# Shaping a minibinder against an SseB domain protein

The surface this binder covers is a patch of greasy side chains on the target's strands and a neighbouring helix, bordered by glycine-containing loops and charged residues. The target is an SseB protein N-terminal domain-containing protein from Pseudomonadota, and the binder is a 66-residue helical miniprotein. All structures here are computed, so every effect on binding is a prediction, not a measurement.

Target sequence: MDEDQAKIIHALFSQPENIYSLLWWGDPEDNKINARSFIINGHDSIPIFAHESEAKSQIAGSGFEKDLVSVKPALLAAILQGMDYAILNPGGSRPIQFKTCAVAQYAENN

Starting binder: SREERFRAWAERQRRVVREELRGMDAGEAFARIFEFAREVHARALEVSPELAESVQSRDPKLFRIQ

Backbone model:
């Protein structure tokens, strides 16, 4: 894990009362709820937003508005388990795409 | 049918978007995917609210562009 990714992971998970936004989906037949993901630079990636207002702005008009949910870091870490990549603030000035395994490594070391 | 024409258009547009994504960084790619999602949603609504809901809920492959 490079130094910049380690700083991002620390920022995401060091404050347990932070609130993040992501998109969920569920198949009623399966009763399964999953974070929505998109193929970004060849990697299946979950978009995560640090600010709900930016998330709403980026998804406006897409039909995905009803799928926006807010989660705290502990639940976010659980959601990312078993997924490939996440992308933090994809429409922001500095989007960061990272491997979700880095979250598990952070939790083991902190 | 109007739905068949919508789906033919959506598949053609998806292929156009796929080629555009090849030259984009992660933020640009996400924005372009959601621009596509807005186009799809608007056109599906012109056909029917039921189609728009079906596309968003039951066709995740459309928005997972490889």
């Amino acid at each position: 894990m490079d130094e910049d990714q380690a700083k991002i992971i620390h920022a995401l998970f060091s404050q347990p009362e932070n609130i993040y936004s992501l998109l969920w989906w569920g198949d009623p037949e399966d009763n399964k709820i999953n974070a929505r993901s998109f193929i970004i630079n060849g990697h299946d990636s979950i978009p995560i937003f640090a600010h709900e207002s930016e998330a709403k702005s980026q998804i406006a008009g897409s039909g995905f508005e009803k799928d926006l949910v807010s989660v705290k870091p502990a639940l976010l870490a659980a959601i990312l388990q078993g997924m490939d990549y996440a992308i933090l603030n994809p429409g922001g000035s500095r989007p960061i795409q990272f491997k979700t395994c880095a979250v598990a490594q952070y939790a083991e070391n902190n | 049918s109007r739905e068949e024409r919508f789906r033919a258009w959506a598949e053609r547009q998806r292929r156009v978007v796929r080629e555009e994504l090849r030259g984009m960084d992660a933020g640009e790619a996400f924005a372009r995917i959601f621009e596509f999602a807005r186009e799809v949603h608007a056109r599906a609504l012109e056909v029917s609210p039921e189609l728009a809901e079906s596309v968003q809920s039951r066709d995740p492959k459309l928005f997972r562009i490889q």

Initially, the binder's second helix lays F30, I33 and F34 against target F38, while its third helix and tail reach target R36, I39 and F64. Each step alters the best design so far, and all replacements are in the binder.

## Step 1: What comes of F to M at position 30 and Q to F at position 56?

Prediction: The pair is inferior by the score. On helix 2, M30 keeps target F38, P47 and P90, but trades F49 for I40, S45 and I87. On helix 3, F56 retains glutamine's contacts and adds target S62. Broader contact brings no benefit, and neither replacement can be singled out.

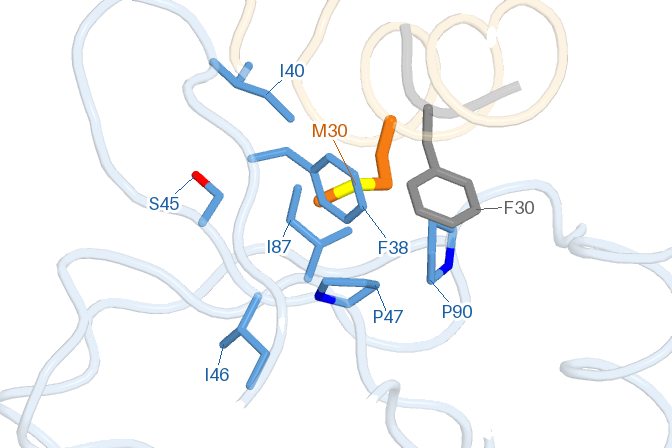
F to M at position 30 near target F38, P47 and I87, with the old side chain gray, the new one orange and target residues blue. Each close-up shows one of several predicted models, with close polar atoms joined by dashes; some don't hold up in repeat predictions, and the text doesn't count them.

## Step 2: How do F to Y at position 30 and I to V at position 65 fare?

Prediction: They come out far behind. Binder F30 sat among nonpolar target residues, while I65, in the tail, only grazed target I39. The variant has no reliable docked structure, leaving the cause open.

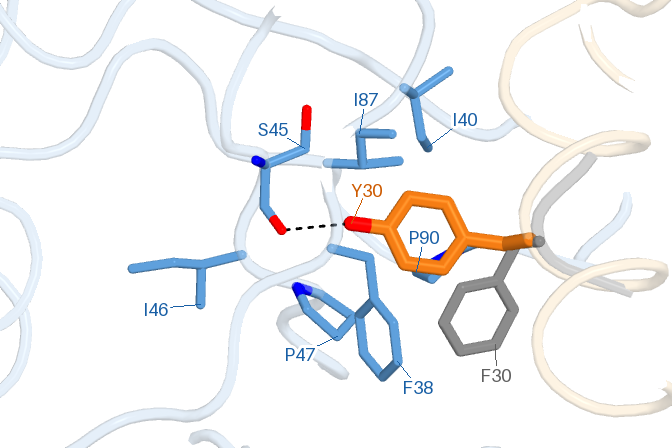
F to Y at position 30, with target F38, I40 and P47.

## Step 3: What about F to Y at position 30 and F to W at position 34?

Prediction: This is computed to be strongly unfavorable. Y30 hydrogen-bonds to the backbone of target S45 but leaves F49. W34, a turn along helix 2, gains target L23, P47 and Q58 and loses S62. Two enlarged rings may crowd the patch.

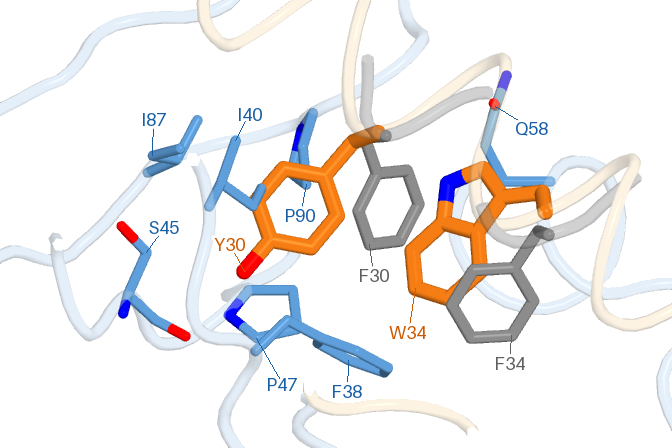
F to Y at position 30 and F to W at position 34, with target F38, S45, P47 and Q58.

## Step 4: What does A to S at position 37 do?

Prediction: The design is far inferior by the score, and no dependable binding arrangement emerges. Binder A37, on helix 2, rested against target F64. A hydroxyl may be costly to bury there, and serine also favors helices less than alanine.

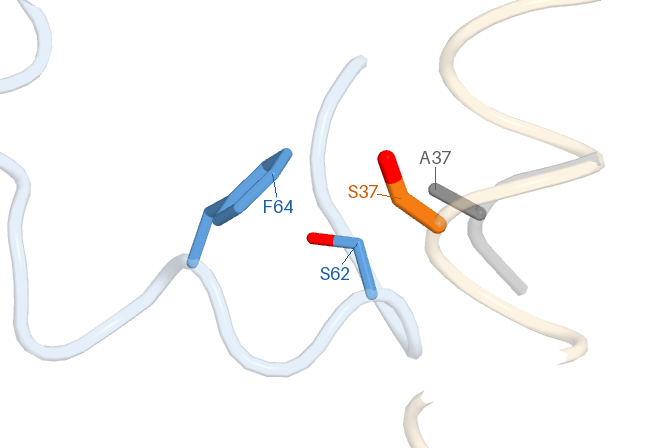
A to S at position 37, with target S62 and F64.

## Step 5: Where do F to Y at position 34 and R to K at position 38 lead?

Prediction: The pair falls far behind. Binder F34 nestled against target F38, I59 and F64, and binder R38 hydrogen-bonded to the target's Q58 backbone. Without a trustworthy model of the new complex, either replacement could be responsible.

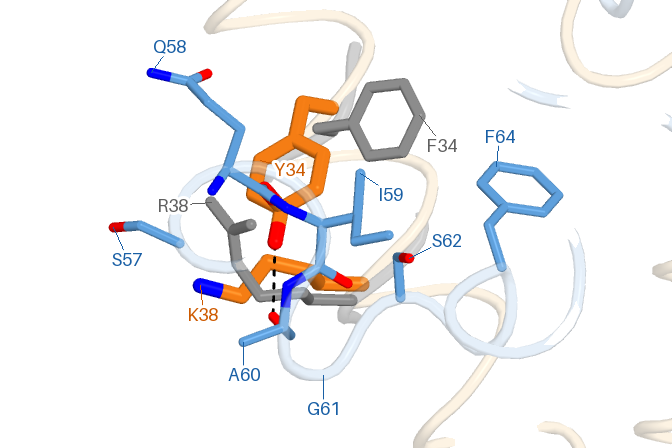
F to Y at position 34 and R to K at position 38, with target Q58, I59 and F64.

## Step 6: And A to Y at position 29 with R to K at position 38?

Prediction: The combination is computed to be very unfavorable. Y29, on helix 2, adds target I39 to alanine's contact with I40. K38 still touches target G61 and S62 but loses A60 and the Q58 hydrogen bond. Lysine may lack arginine's reach, though the tyrosine could also contribute.

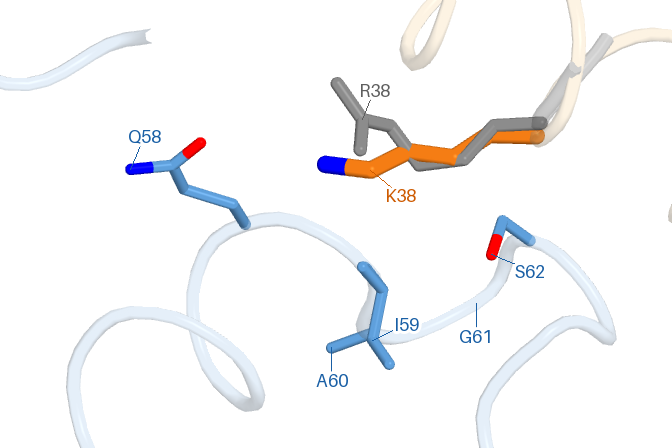
R to K at position 38, with target Q58, A60, G61 and S62.

## Step 7: What follows from M to F at position 24 and Q to E at position 66?

Prediction: The result is much inferior by the score. Binder loop residue 24 loses its faint contact with target N41. Terminal E66 swaps packing on target I39 for backbone hydrogen bonding with N41 and G42. Binder F30 and F34 also lose partners, suggesting a shift across the central patch.

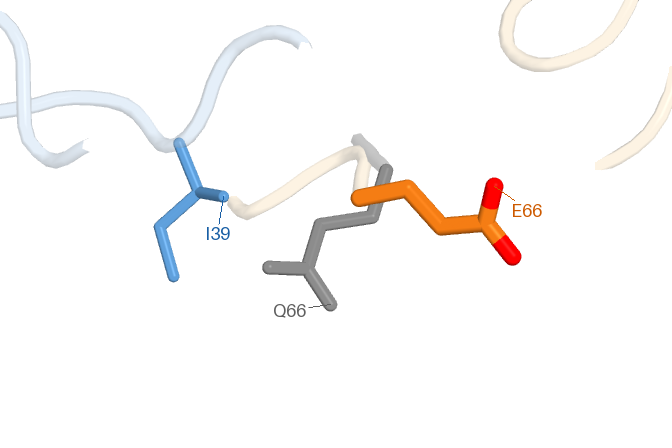
Q to E at position 66, with target I39.

## Step 8: How does F to L at position 63 perform?

Prediction: It comes out far behind, with no convincing placement on the target. Binder F63, in the tail, touched both target F38 and F64. Leucine is also greasy, but may lack the broad, flat face needed to span those rings.

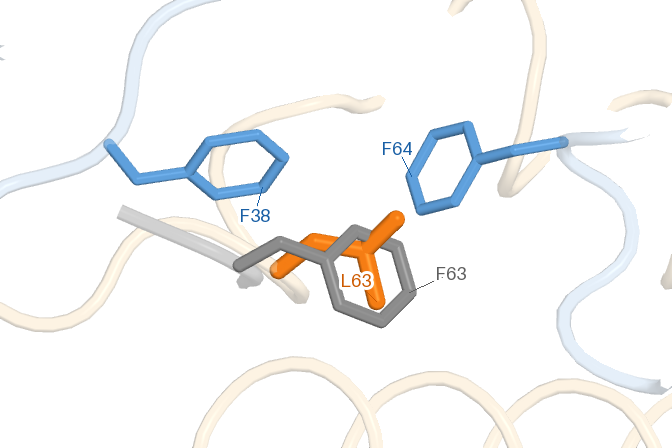
F to L at position 63, with target F38 and F64.

## Step 9: What happens with E to D at position 53 and Q to E at position 56?

Prediction: The score is essentially level, and the starting design stays. Both helix 3 acids form salt bridges with target K66, which E53 had only brushed. E56 keeps the backbone hydrogen bond to target R36 but leaves F64, so lost packing may offset the charge pairing.

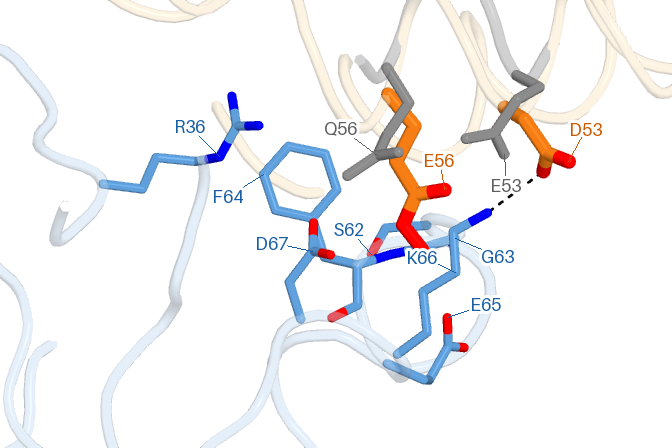
E to D at position 53 and Q to E at position 56, with target R36, F64 and K66.

## Step 10: What does F to Y at position 30 do alone?

Prediction: It is computed to be strongly unfavorable. Y30 again exchanges target F49 for I40, S45 and I87, hydrogen-bonding to the S45 backbone, while binder F34 loses target F38 and S62. Accommodating the hydroxyl seems to disturb nearby packing, which could account for much of steps 2 and 3.

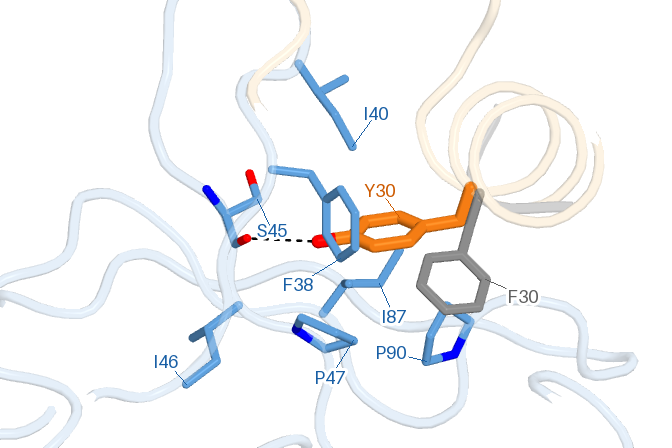
F to Y at position 30, with target F38, S45, P47 and I87.

## Step 11: How does Q to R at position 56 fare?

Prediction: Arginine is superior by the score and joins the best design so far. It keeps the backbone hydrogen bond to target R36 and the packing on G63 and F64, then extends along K66 to a salt bridge with D67. Unlike glutamate, it pairs charges without leaving F64, which may outweigh sitting near the positive target R36.

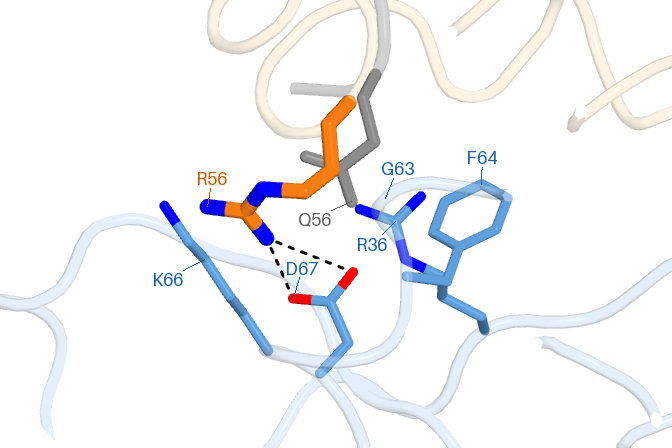
Q to R at position 56, with target R36, F64, K66 and D67.

## Step 12: What about M to Q at position 24 and A to F at position 26?

Prediction: The pair lands far behind. Q24, like methionine, hardly meets target N41. F26, early in helix 2, turns alanine's glancing contacts into packing on target I40, Y85, I87 and Q97. However, binder F30 loses target F49, and F34 loses target S62 and F64, so the new ring may pry the helix out of position.

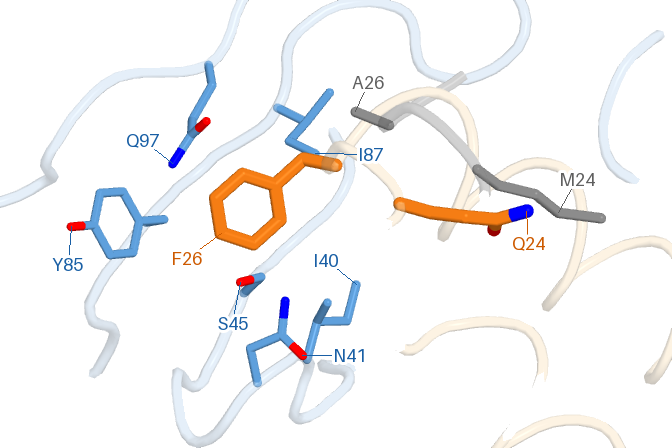
M to Q at position 24 and A to F at position 26, with target I40, N41, Y85 and I87.

## Step 13: What comes of F to L at position 30 and S to W at position 57?

Prediction: Together they come out ahead, and both are carried forward alongside R56. L30 keeps target F38 and P47 but gives up F49 and P90. Where serine skimmed target W25 and R36, W57 on helix 3 lies against W24, W25, G26 and P28, a surface plausibly suited to a broad ring. Binder F34 gains target F49 and Q58 while losing S62, and binder D25 forms a salt bridge with target R94. The credit cannot be divided between the replacements.

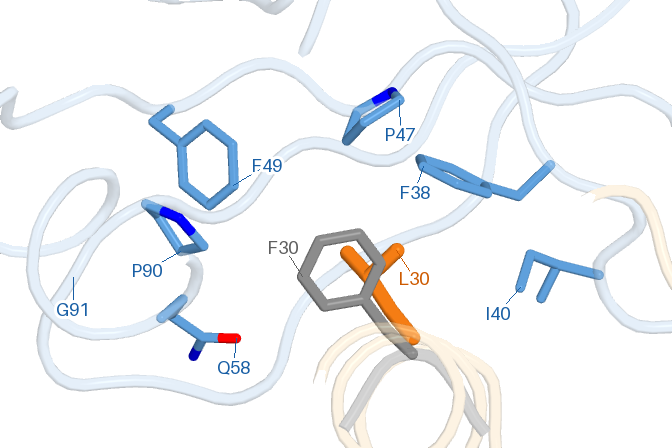
F to L at position 30, with target F38, P47 and F49.

## Step 14: Where does F to M at position 63 lead?

Prediction: Methionine is far inferior by the score. It makes no lasting target contact where phenylalanine bridged target F38 and F64, and binder D25 loses its salt bridge too. Together with the leucine result, this suggests that the ring itself matters.

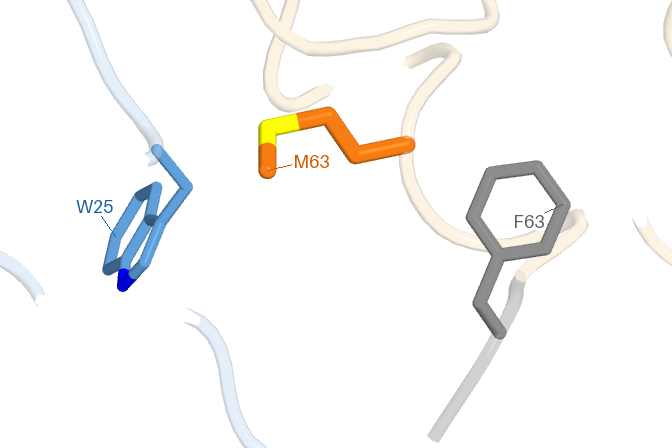
F to M at position 63, with target W25 and the old binder superimposed on the new pose.

## Step 15: What does I to M at position 65 do?

Prediction: The replacement is computed to be unfavorable. Either tail residue only grazes target I39, and binder R64 even gains a backbone hydrogen bond to it. These contacts do not explain the decline.

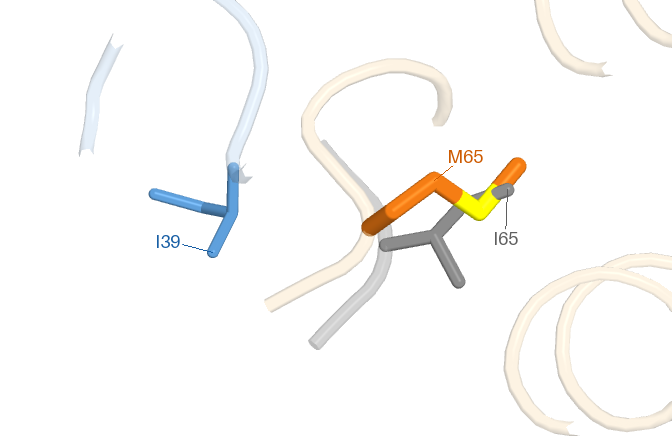
I to M at position 65, with target I39.

## Step 16: How do A to V at position 10 and W to P at position 57 perform?

Prediction: They come out far behind. Position 10, on helix 1, stays off the interface. P57 abandons the target's W24 to P28 stretch for R36, S62, G63 and F64, while binder R56 loses its backbone hydrogen bond and binder D25 and E53 lose their salt bridges. Proline probably distorts helix 3 as well as removing the ring, though valine's part is untested.

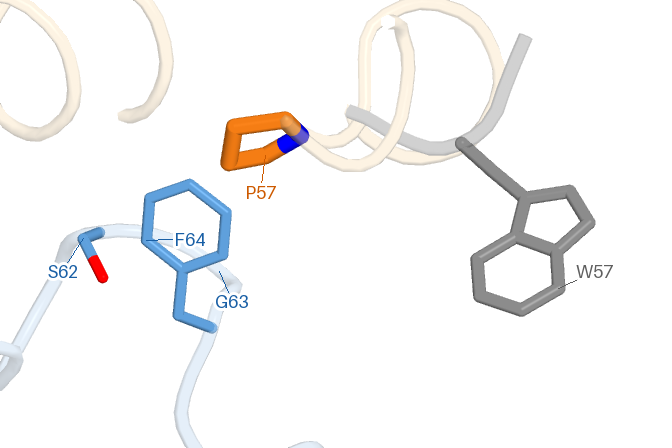
W to P at position 57, with target S62, G63 and F64 and the old binder superimposed on the new pose.

## Step 17: What happens with A to L at position 29?

Prediction: Leucine is much inferior by the score, and the complex cannot be modelled with confidence. Binder A29 sat against target I40. Tyrosine here also belonged to a design that fell far behind, so space may be tight.

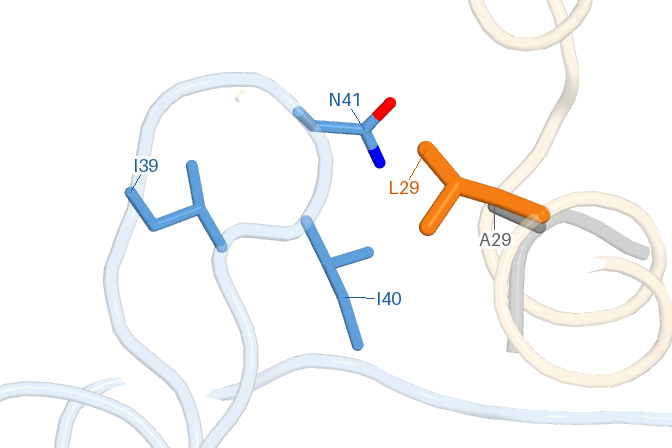
A to L at position 29, with target I39, I40 and N41.

## What this target wants

The best design overall comes from step 13 and carries F to L at position 30, Q to R at position 56 and S to W at position 57. It comes out far ahead of the start in the prediction, with a confidently modelled interface.

Final binder: SREERFRAWAERQRRVVREELRGMDAGEALARIFEFAREVHARALEVSPELAESVRWRDPKLFRIQ

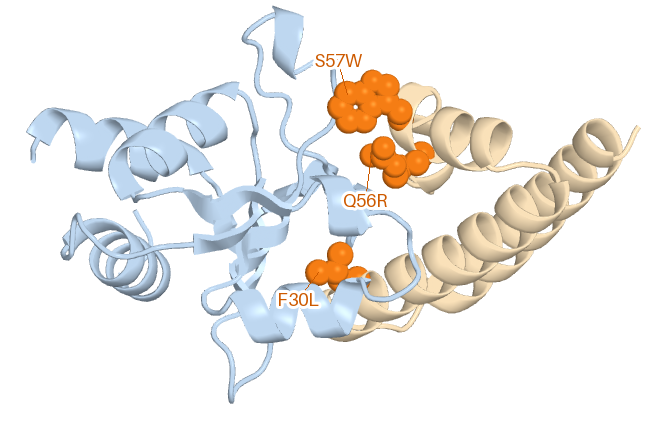
The final complex, with the target pale blue, the binder pale orange and side chains that differ from the start as orange spheres.

The predictions favor a nonpolar centre: binder L30, I33, F34 and F63 around target F38, with F63 keeping its ring and small alanines at binder positions 29 and 37 facing target I40 and F64. At the rim, they favor binder R56 reaching target D67 and, paired with L30, W57 against the target's tryptophan loop. Binder R38 remains hydrogen-bonded to the target's Q58 and A60 backbone; lysine, tested only in pairs, never improved on it.

The predictions disfavor hydroxyls at binder positions 30 and 37, leucine at 29, leucine or methionine at 63, and methionine at 65. Extra bulk at 26 or 34 and proline at 57 look risky on paired evidence. New contacts seem to offer little when they displace the central packing.